An arginine on one of the target's helices is the landmark of this site. The starting minibinder, 78 residues long, surrounds it with hydrophobic side chains and a glutamate. The target is the DNA-binding transcriptional regulator IlvY from Streptococcus pseudoporcinus, or possibly one domain of it.

Target sequence: MREKIQLQKNHISGTLRAGVSINYAHYVFPEVLARYRQQFPHVNIQVKTNYSRNVYQDLVLGKIDVAIVRGEFHWKEHKILLNRERVNLIRSSNNRDTNLEQLPYIRRHSDATFEREVSQWMRENQLHPNKHNGIIVDNVTTCVEMVYRGLGWAIVPDIALPYFKGDIHKLSFKNGEPFIRSTYLLFNKETYQLPQIKAFIKTAQIISD

Starting binder: SKLMEVLIFAESLLTEEEYKEFEKLLKKSGGNISPDTVLRILVKILRSEGFDDEEILDWFKNHLPEFSEEEFKKAIKQ

The two are predicted to dock like this:
């Protein structure tokens, strides 16, 4: 039984061109790809990692077959929700009694959806970015480490926090809705007809669920 | 291209309801859609949703590298 199923999977070939957002590529995608390669060893796999906006652009331009993005894009073809996660305020436990306005906000560049939602949350909570000592970093991993070391506070989703030992506070908006980050798999209708693409989509759904 | 860049940015930034409004305003502007026209429509929608010009300019600077700061300020002043 298992041997016959694997032999059928060995007939699946062709090319998979995947675009994957940086944080998904770092924290989740290695498991997806390891599982996929084990089951479909004859598929030629091409992976690009980038910011979600660039990945989305590559999908629109036809440079990739499937896109894994974080944030909201109004893609009009096939869209599958892979994951929803909480967004958190994080700080060192060593400065939990300090007023947030006295600590630097550690900012990072992110997609426009996330930056807009952070801005909305800050307005609702009457928080203004620290004017005298802002810190901007280029990735979430560095951001989290700086927060752990007591350099300031940040707003980050769960995906970045598997080992964070400081204070984590789940965020909600004024209307009571939780502050959520979503990860989506995007593809066009014609691409879904390819067996290697169907197989990839199923693998990503199972692992990300 | 600058046009594709700003259209993708608009799609990423706007809520579903705002994006429907964006599409309507694009259709109203006729067949001559320029990057500057898209910026002006974005500013209009974002202001109506309560965002101030400083926030809007910051987002433009951070997400639209093919545009100059003068182009952003021109759209804000309109």
């Amino acid at each position: 039984m298992r041997e016959k199923i694997q032999l059928q999977k060995n007939h699946i070939s062709g090319t998979l061109r995947a675009g994957v957002s940086i944080n998904y590529a770092h924290y989740v995608f290695p498991e997806v790809l390891a599982r996929y390669r084990q089951q479909f060893p004859h598929v030629n796999i091409q992976v690009k990692t980038n910011y979600s906006r660039n990945v989305y652009q590559d999908l629109v331009l036809g440079k990739i077959d499937v896109a894994i993005v974080r944030g909201e894009f109004h893609w009009k073809e096939h869209k599958i929700l892979l994951n929803r996660e909480r967004v958190n305020l994080i700080r060192s436990s060593n400065n939990r009694d300090t007023n947030l306005e006295q600590l630097p906000y550690i900012r990072r560049h992110s997609d426009a959806t996330f930056e807009r939602e952070v801005s909305q949350w800050m307005r609702e909570n009457q928080l203004h970015p620290n004017k005298h000592n802002g810190i901007i970093v280029d990735n979430v991993t560095t951001c989290v480490e700086m927060v752990y070391r007591g350099l300031g506070w940040a707003i980050v989703p769960d995906i970045a926090l598997p080992y964070f030992k400081g204070d984590i506070h789940k965020l909600s908006f004024k209307n009571g809705e939780p502050f959520i980050r979503s990860t989506y798999l995007l593809f066009n209708k014609e691409t879904y007809q390819l067996p290697q693409i169907k197989a990839f989509i199923k693998t990503a759904q199972i692992i990300s669920d | 291209s600058k046009l594709m860049e700003v259209l993708i940015f608009a799609e990423s930034l706007l809520t579903e309801e705002e994006y429907k409004e964006f599409e309507k305003l694009l259709k109203k502007s006729g067949g001559n859609i320029s990057p500057d026209t898209v910026l002006r429509i974005l500013v209009k929608i974002l202001r109506s949703e309560g965002f101030d010009d400083e926030e809007i300019l910051d987002w433009f600077k951070n997400h639209l590298p093919e545009f100059s700061e003068e182009e952003f300020k021109k759209a804000i002043k309109q």

The arginine is target R116, and binder L13, F51 and W59 lie against it. Binder helix 1 also runs along target Y56 to L61 and meets two target loops, G71 to H74 and H109 to D111. Every structure and every effect on binding described here comes from computation, not experiment. Each variant makes substitutions in the parent, the best binder so far, and is compared with it.

## Variant 1: E11K/E18F

Binder E11, in helix 1, hydrogen-bonds to target Y56 and H74, while E18, in helix 2, forms a salt bridge with target R116. The predicted affinity of E11K/E18F is severely compromised. No reliable complex emerges. Reversing one charge and removing another may both cost something, but their effects cannot be separated.

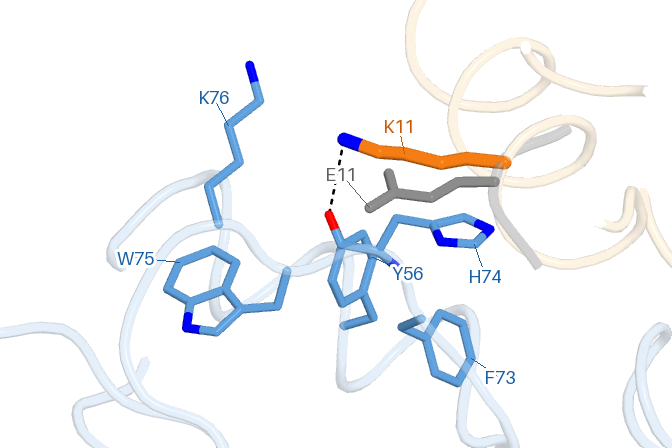
E11K near target Y56, F73 and H74, with the old side chain in gray, the new one in orange and target residues in blue. Each close-up shows one of several predicted models, with close polar atoms joined by dashes; the discussion ignores those that don't recur across predictions.

## Variant 2: S12A/E23D

Binder S12, in helix 1, rests on target F73 and hydrogen-bonds through its backbone to T113. E23, in helix 2, pairs with target K76. Predicted engagement with S12A/E23D is reduced relative to the parent. The binder's placement becomes uncertain, perhaps through the lost hydroxyl, the shorter acid, or both.

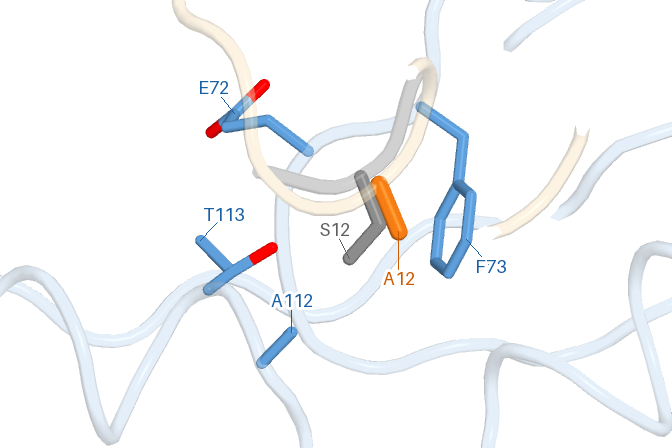
S12A beside target E72, F73, A112 and T113.

## Variant 3: E49Q

Binder E49, in helix 3, only grazes target R116. It seems that E49Q is inconsequential for predicted binding. Glutamine makes the same glancing contact, so the charge probably contributes little here. The parent is kept.

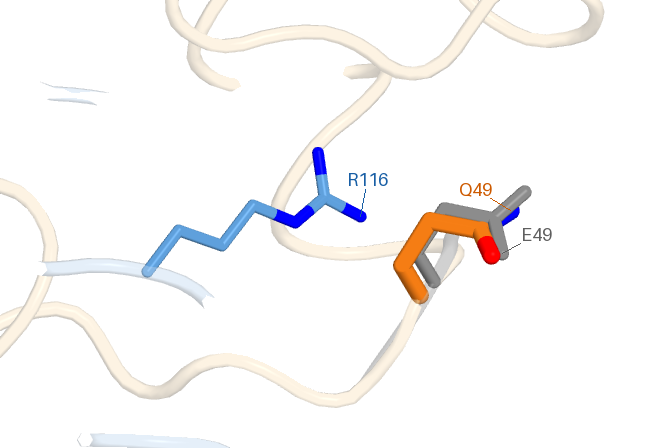
E49Q near target R116.

## Variant 4: L46Y

Binder L46, also in helix 3, has only marginal contact with target R116. For L46Y, the computed verdict is strongly unfavorable. The model finds no convincing binding mode. So small a contact does not explain this, though the larger ring might disturb the binder's own packing.

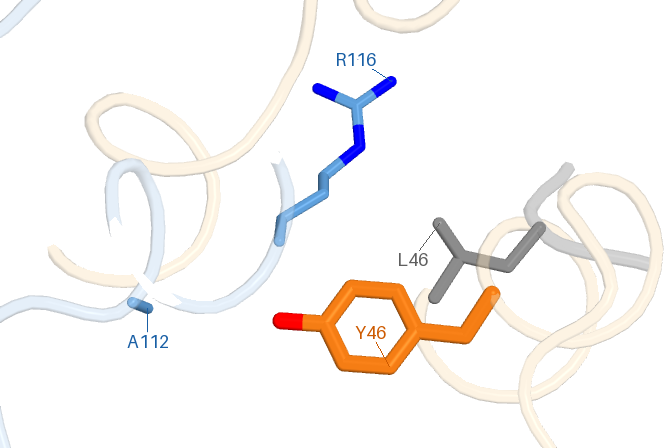
L46Y near target A112 and R116.

## Variant 5: E55R

Binder E55, in helix 4, hydrogen-bonds to target S119 and forms a salt bridge with R123. Consider E55R, which tends to worsen modelled binding. The complex is no longer well defined. An arginine facing this arginine-rich surface likely replaces attraction with repulsion.

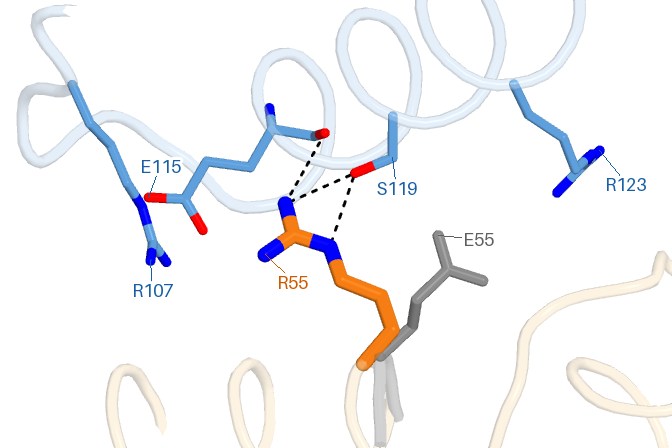
E55R among target R107, E115, S119 and R123.

## Variant 6: S12N

Binder S12 still lies on target F73, with its backbone bonded to T113. The predicted affinity of S12N is greatly improved. Asparagine hydrogen-bonds to the target backbone at E72 and A112, and also to D111 and T113, while packing against F73, D111 and A112.

An amide both donates and accepts hydrogen bonds, and it reaches farther than a serine hydroxyl. This apparently lets it bridge two separate stretches of the target. S12N becomes the parent.

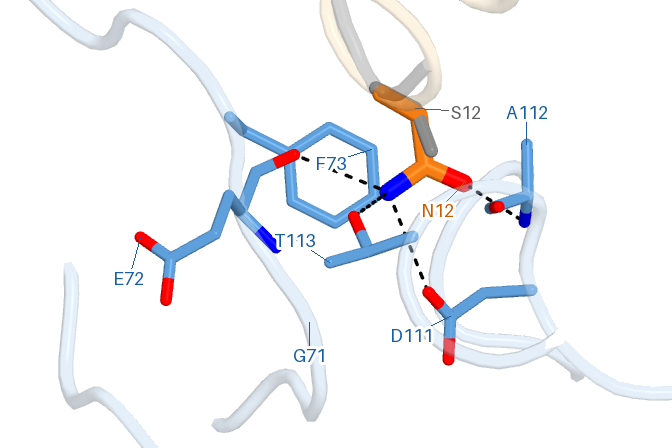
S12N between target E72 and F73 and target D111, A112 and T113.

## Variant 7: I8V

Binder I8, in helix 1, packs against target R53, Y56 and Q57. Computed engagement with I8V is comparable to the parent's. Valine keeps the same partners, and binder M4 gains contact with target V60. Either branched hydrophobe seems adequate, and I8 stays.

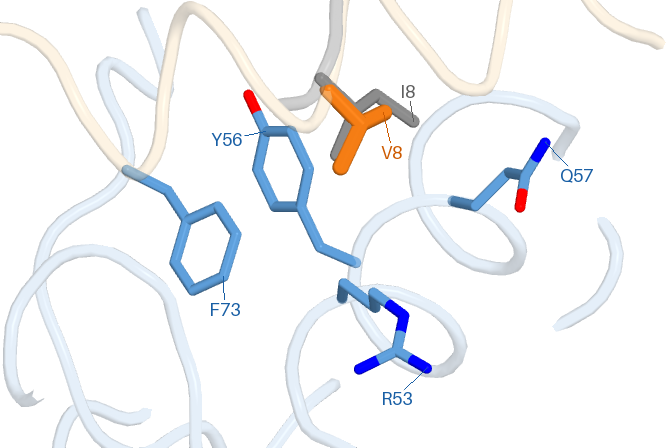
I8V against target R53, Y56 and Q57.

## Variant 8: H63Q

Binder H63, in helix 4, lies against target D111 and A112 and hydrogen-bonds to E115. In this parent, H63Q appears highly unfavorable to predicted binding. No dependable pose results. Glutamine can also hydrogen-bond, but in this setting it may not replace the ring's packing.

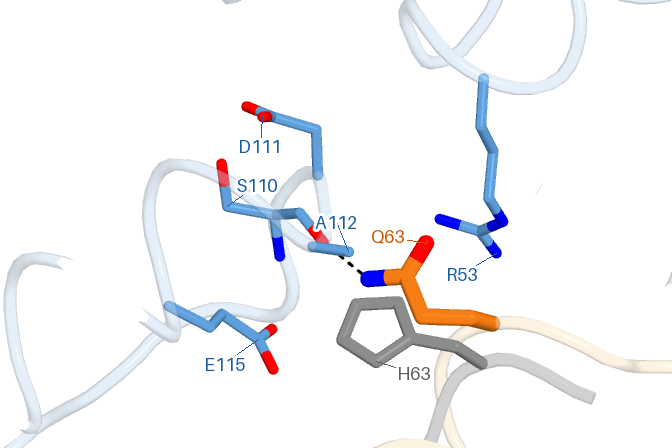
H63Q near target S110, D111, A112 and E115.

## Variant 9: D58V/H63K

Binder D58, in helix 4, now just brushes target K131, while H63 contacts target D111, A112 and E115. Looking at D58V/H63K, the modelled verdict is strongly unfavorable. The binder has no settled position. Lysine might seem suited to the nearby target acids, but the accompanying valine prevents judging it alone.

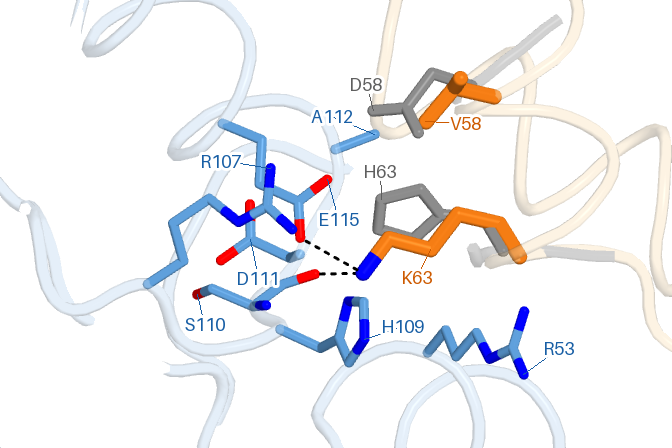
D58V/H63K near target R107, D111, A112 and E115.

## Variant 10: D58H

Binder D58, with its faint contact to target K131, now changes alone. D58H tends to worsen predicted binding. Histidine merely skims target R107. These contacts explain little, although an acid may be useful near basic residues even without a steady salt bridge.

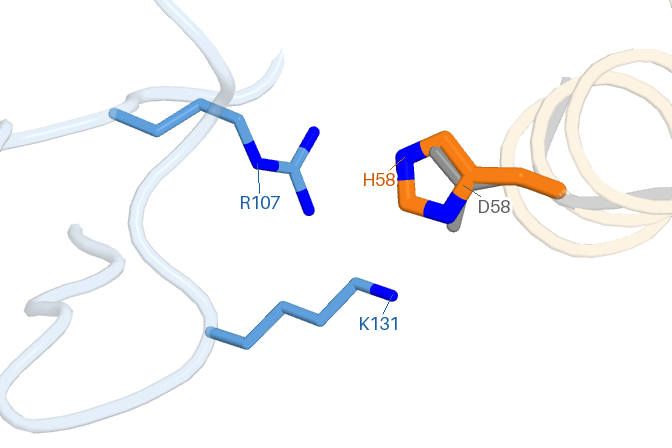
D58H near target R107 and K131.

## Variant 11: E11R

Binder E11 packs against target Y56 and hydrogen-bonds to both Y56 and H74. The computed affinity of E11R is severely compromised. Arginine lies against H74 and keeps its backbone bond there, but loses Y56 and the bond to the H74 backbone.

Binder W59 gains contact with target E115, while N12 loses its hold on target D111 and its packing on A112. A long cation at position 11 may therefore unsettle its neighbor.

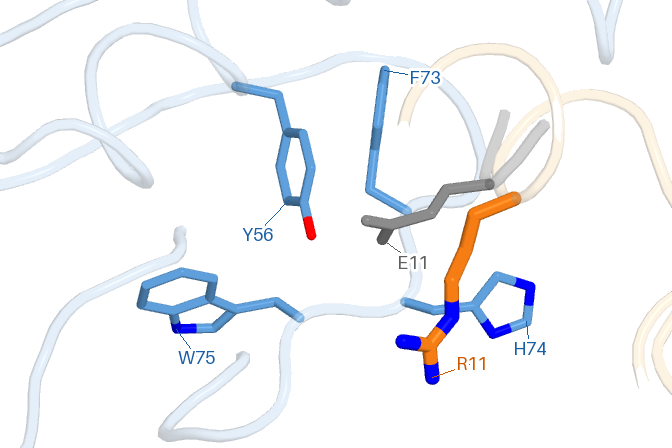
E11R beside target Y56, F73 and H74.

## Variant 12: L14A

Binder L14, in the loop after helix 1, hydrogen-bonds to target H74 through its backbone. Predicted engagement with L14A falls far below the parent's. No trustworthy complex forms in the model. Alanine has the same backbone, so the leucine side chain may be what holds this loop in shape.

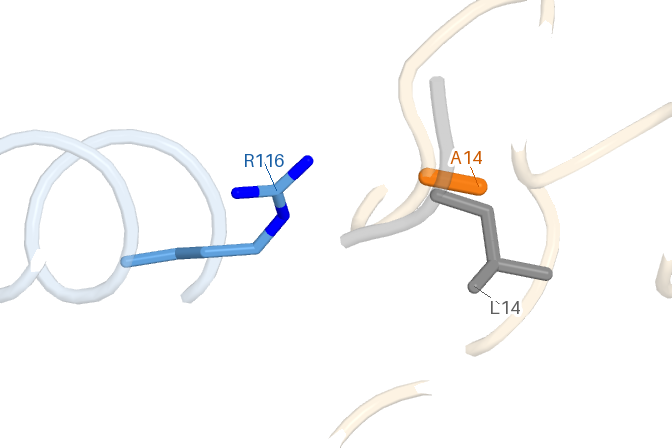
L14A near target R116.

## Variant 13: E16M/E18D

In binder helix 2, E16 lightly touches target H74 and E18 pairs with target R116. It seems that E16M/E18D makes little difference to modelled binding. Methionine packs against H74, while aspartate finds no steady partner. Binder W59 gains contact with target E115, and N12 loses packing on target D111. Gains and losses may cancel, or each may be small. Neither substitution is kept.

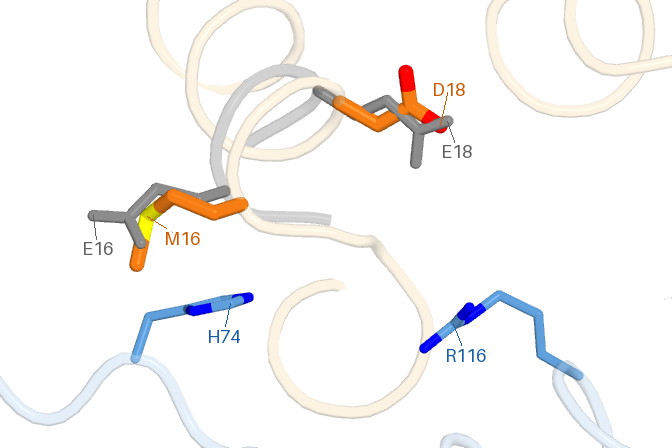
E16M/E18D near target H74 and R116.

## Variant 14: N12K

Binder N12 links target E72 and F73 with D111, A112 and T113. For N12K, the predicted verdict is strongly unfavorable. The pose becomes unreliable. Despite the acids nearby, lysine is probably too long, and it cannot accept hydrogen bonds as the amide does.

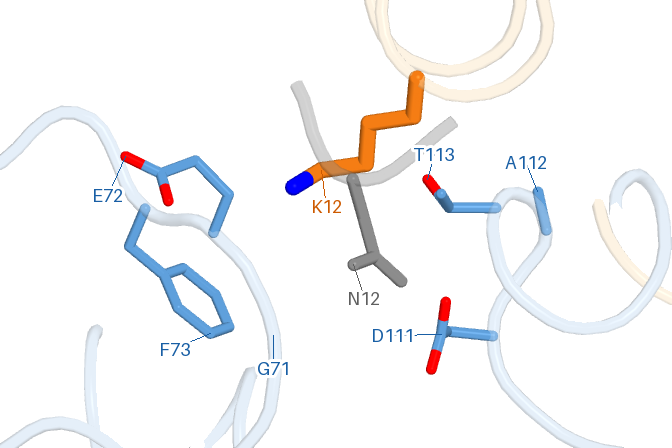
N12K among target E72, F73, D111, A112 and T113.

## Variant 15: L13N/N62L

Binder L13, in helix 1, packs against target A112 and R116, and its backbone bonds to R116. N62, in helix 4, grazes target R107, H109 and E115. Consider L13N/N62L, which greatly worsens computed binding. The model cannot place the binder with confidence. Losing hydrophobic packing at position 13 is a plausible cause, but N62L may share responsibility.

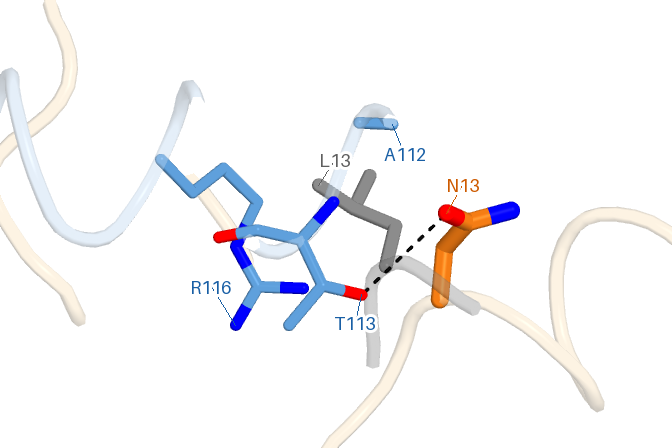
L13N beside target A112, T113 and R116.

## Variant 16: E11R/N62S

Binder E11 bonds to target Y56 and H74, and N62 sits at the fringe of target R107, H109 and E115. The predicted affinity of E11R/N62S is severely compromised. No clear binding mode remains. E11R alone is already very costly, so we learn only that N62S does not rescue it.

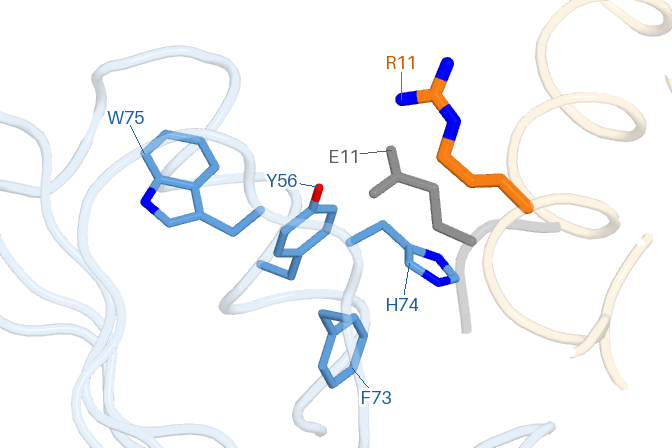
E11R near target Y56, F73 and H74.

## Variant 17: E11S/H63Q

Binder E11 contacts target Y56 and H74, while H63 contacts target D111, A112 and E115. Predicted engagement with E11S/H63Q is improved relative to the parent. Serine gives up Y56 but preserves the hydrogen bonds with H74. Glutamine keeps A112 and E115 and adds a bond to the target backbone at S110. Binder M4 and E16 gain packing on target V60 and H74, respectively.

Recall that H63Q alone fares very poorly. A smaller residue at position 11 may let the binder settle in a way that suits glutamine, but E11S is never tested alone, so the credit belongs to the pair. Both substitutions are carried forward.

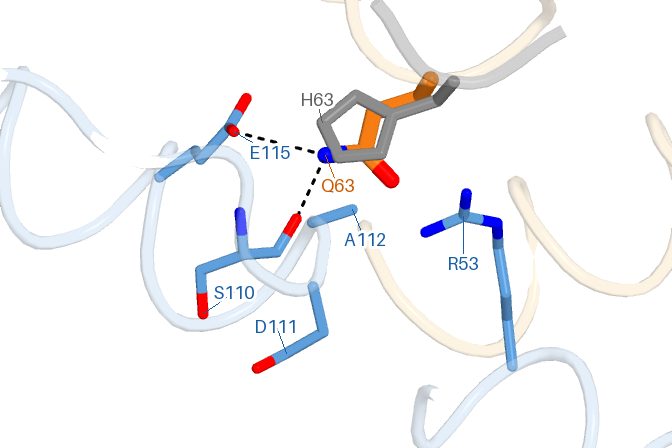
H63Q beside target S110, D111, A112 and E115.

## What this target wants

The best design is E11S/S12N/H63Q. Its interface is modelled with confidence, and it is predicted to bind far better than the starting design.

Final binder: SKLMEVLIFASNLLTEEEYKEFEKLLKKSGGNISPDTVLRILVKILRSEGFDDEEILDWFKNQLPEFSEEEFKKAIKQ

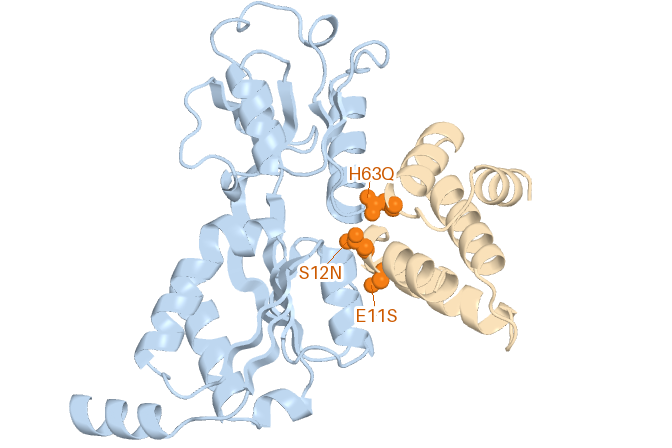
The final complex, with the target in pale blue, the binder in pale orange and the side chains that differ from the start as orange spheres.

Above all, the predictions favor asparagine at binder position 12, where a compact amide can bond to both the target's E72 loop and its D111 to T113 stretch. They favor serine at 11 together with glutamine at 63. With glutamate at 11, histidine is preferred at 63.

Hydrophobic binder residues support these polar contacts. M4 and I8 cover the target helix bearing Y56 and Q57, with valine tolerated at 8, and L13, F51 and W59 surround target R116. The predictions also favor keeping binder L14 and L46, possibly for the binder's own shape, and the acids E55 and D58, which face target R123 and R107. The charge of binder E49 appears dispensable, and the E18 salt bridge can be lost at no net predicted cost when M16 is present.

The predictions disfavor long, positively charged side chains at binder positions 11, 12 and 55, as well as alanine at 14, tyrosine at 46 and histidine at 58.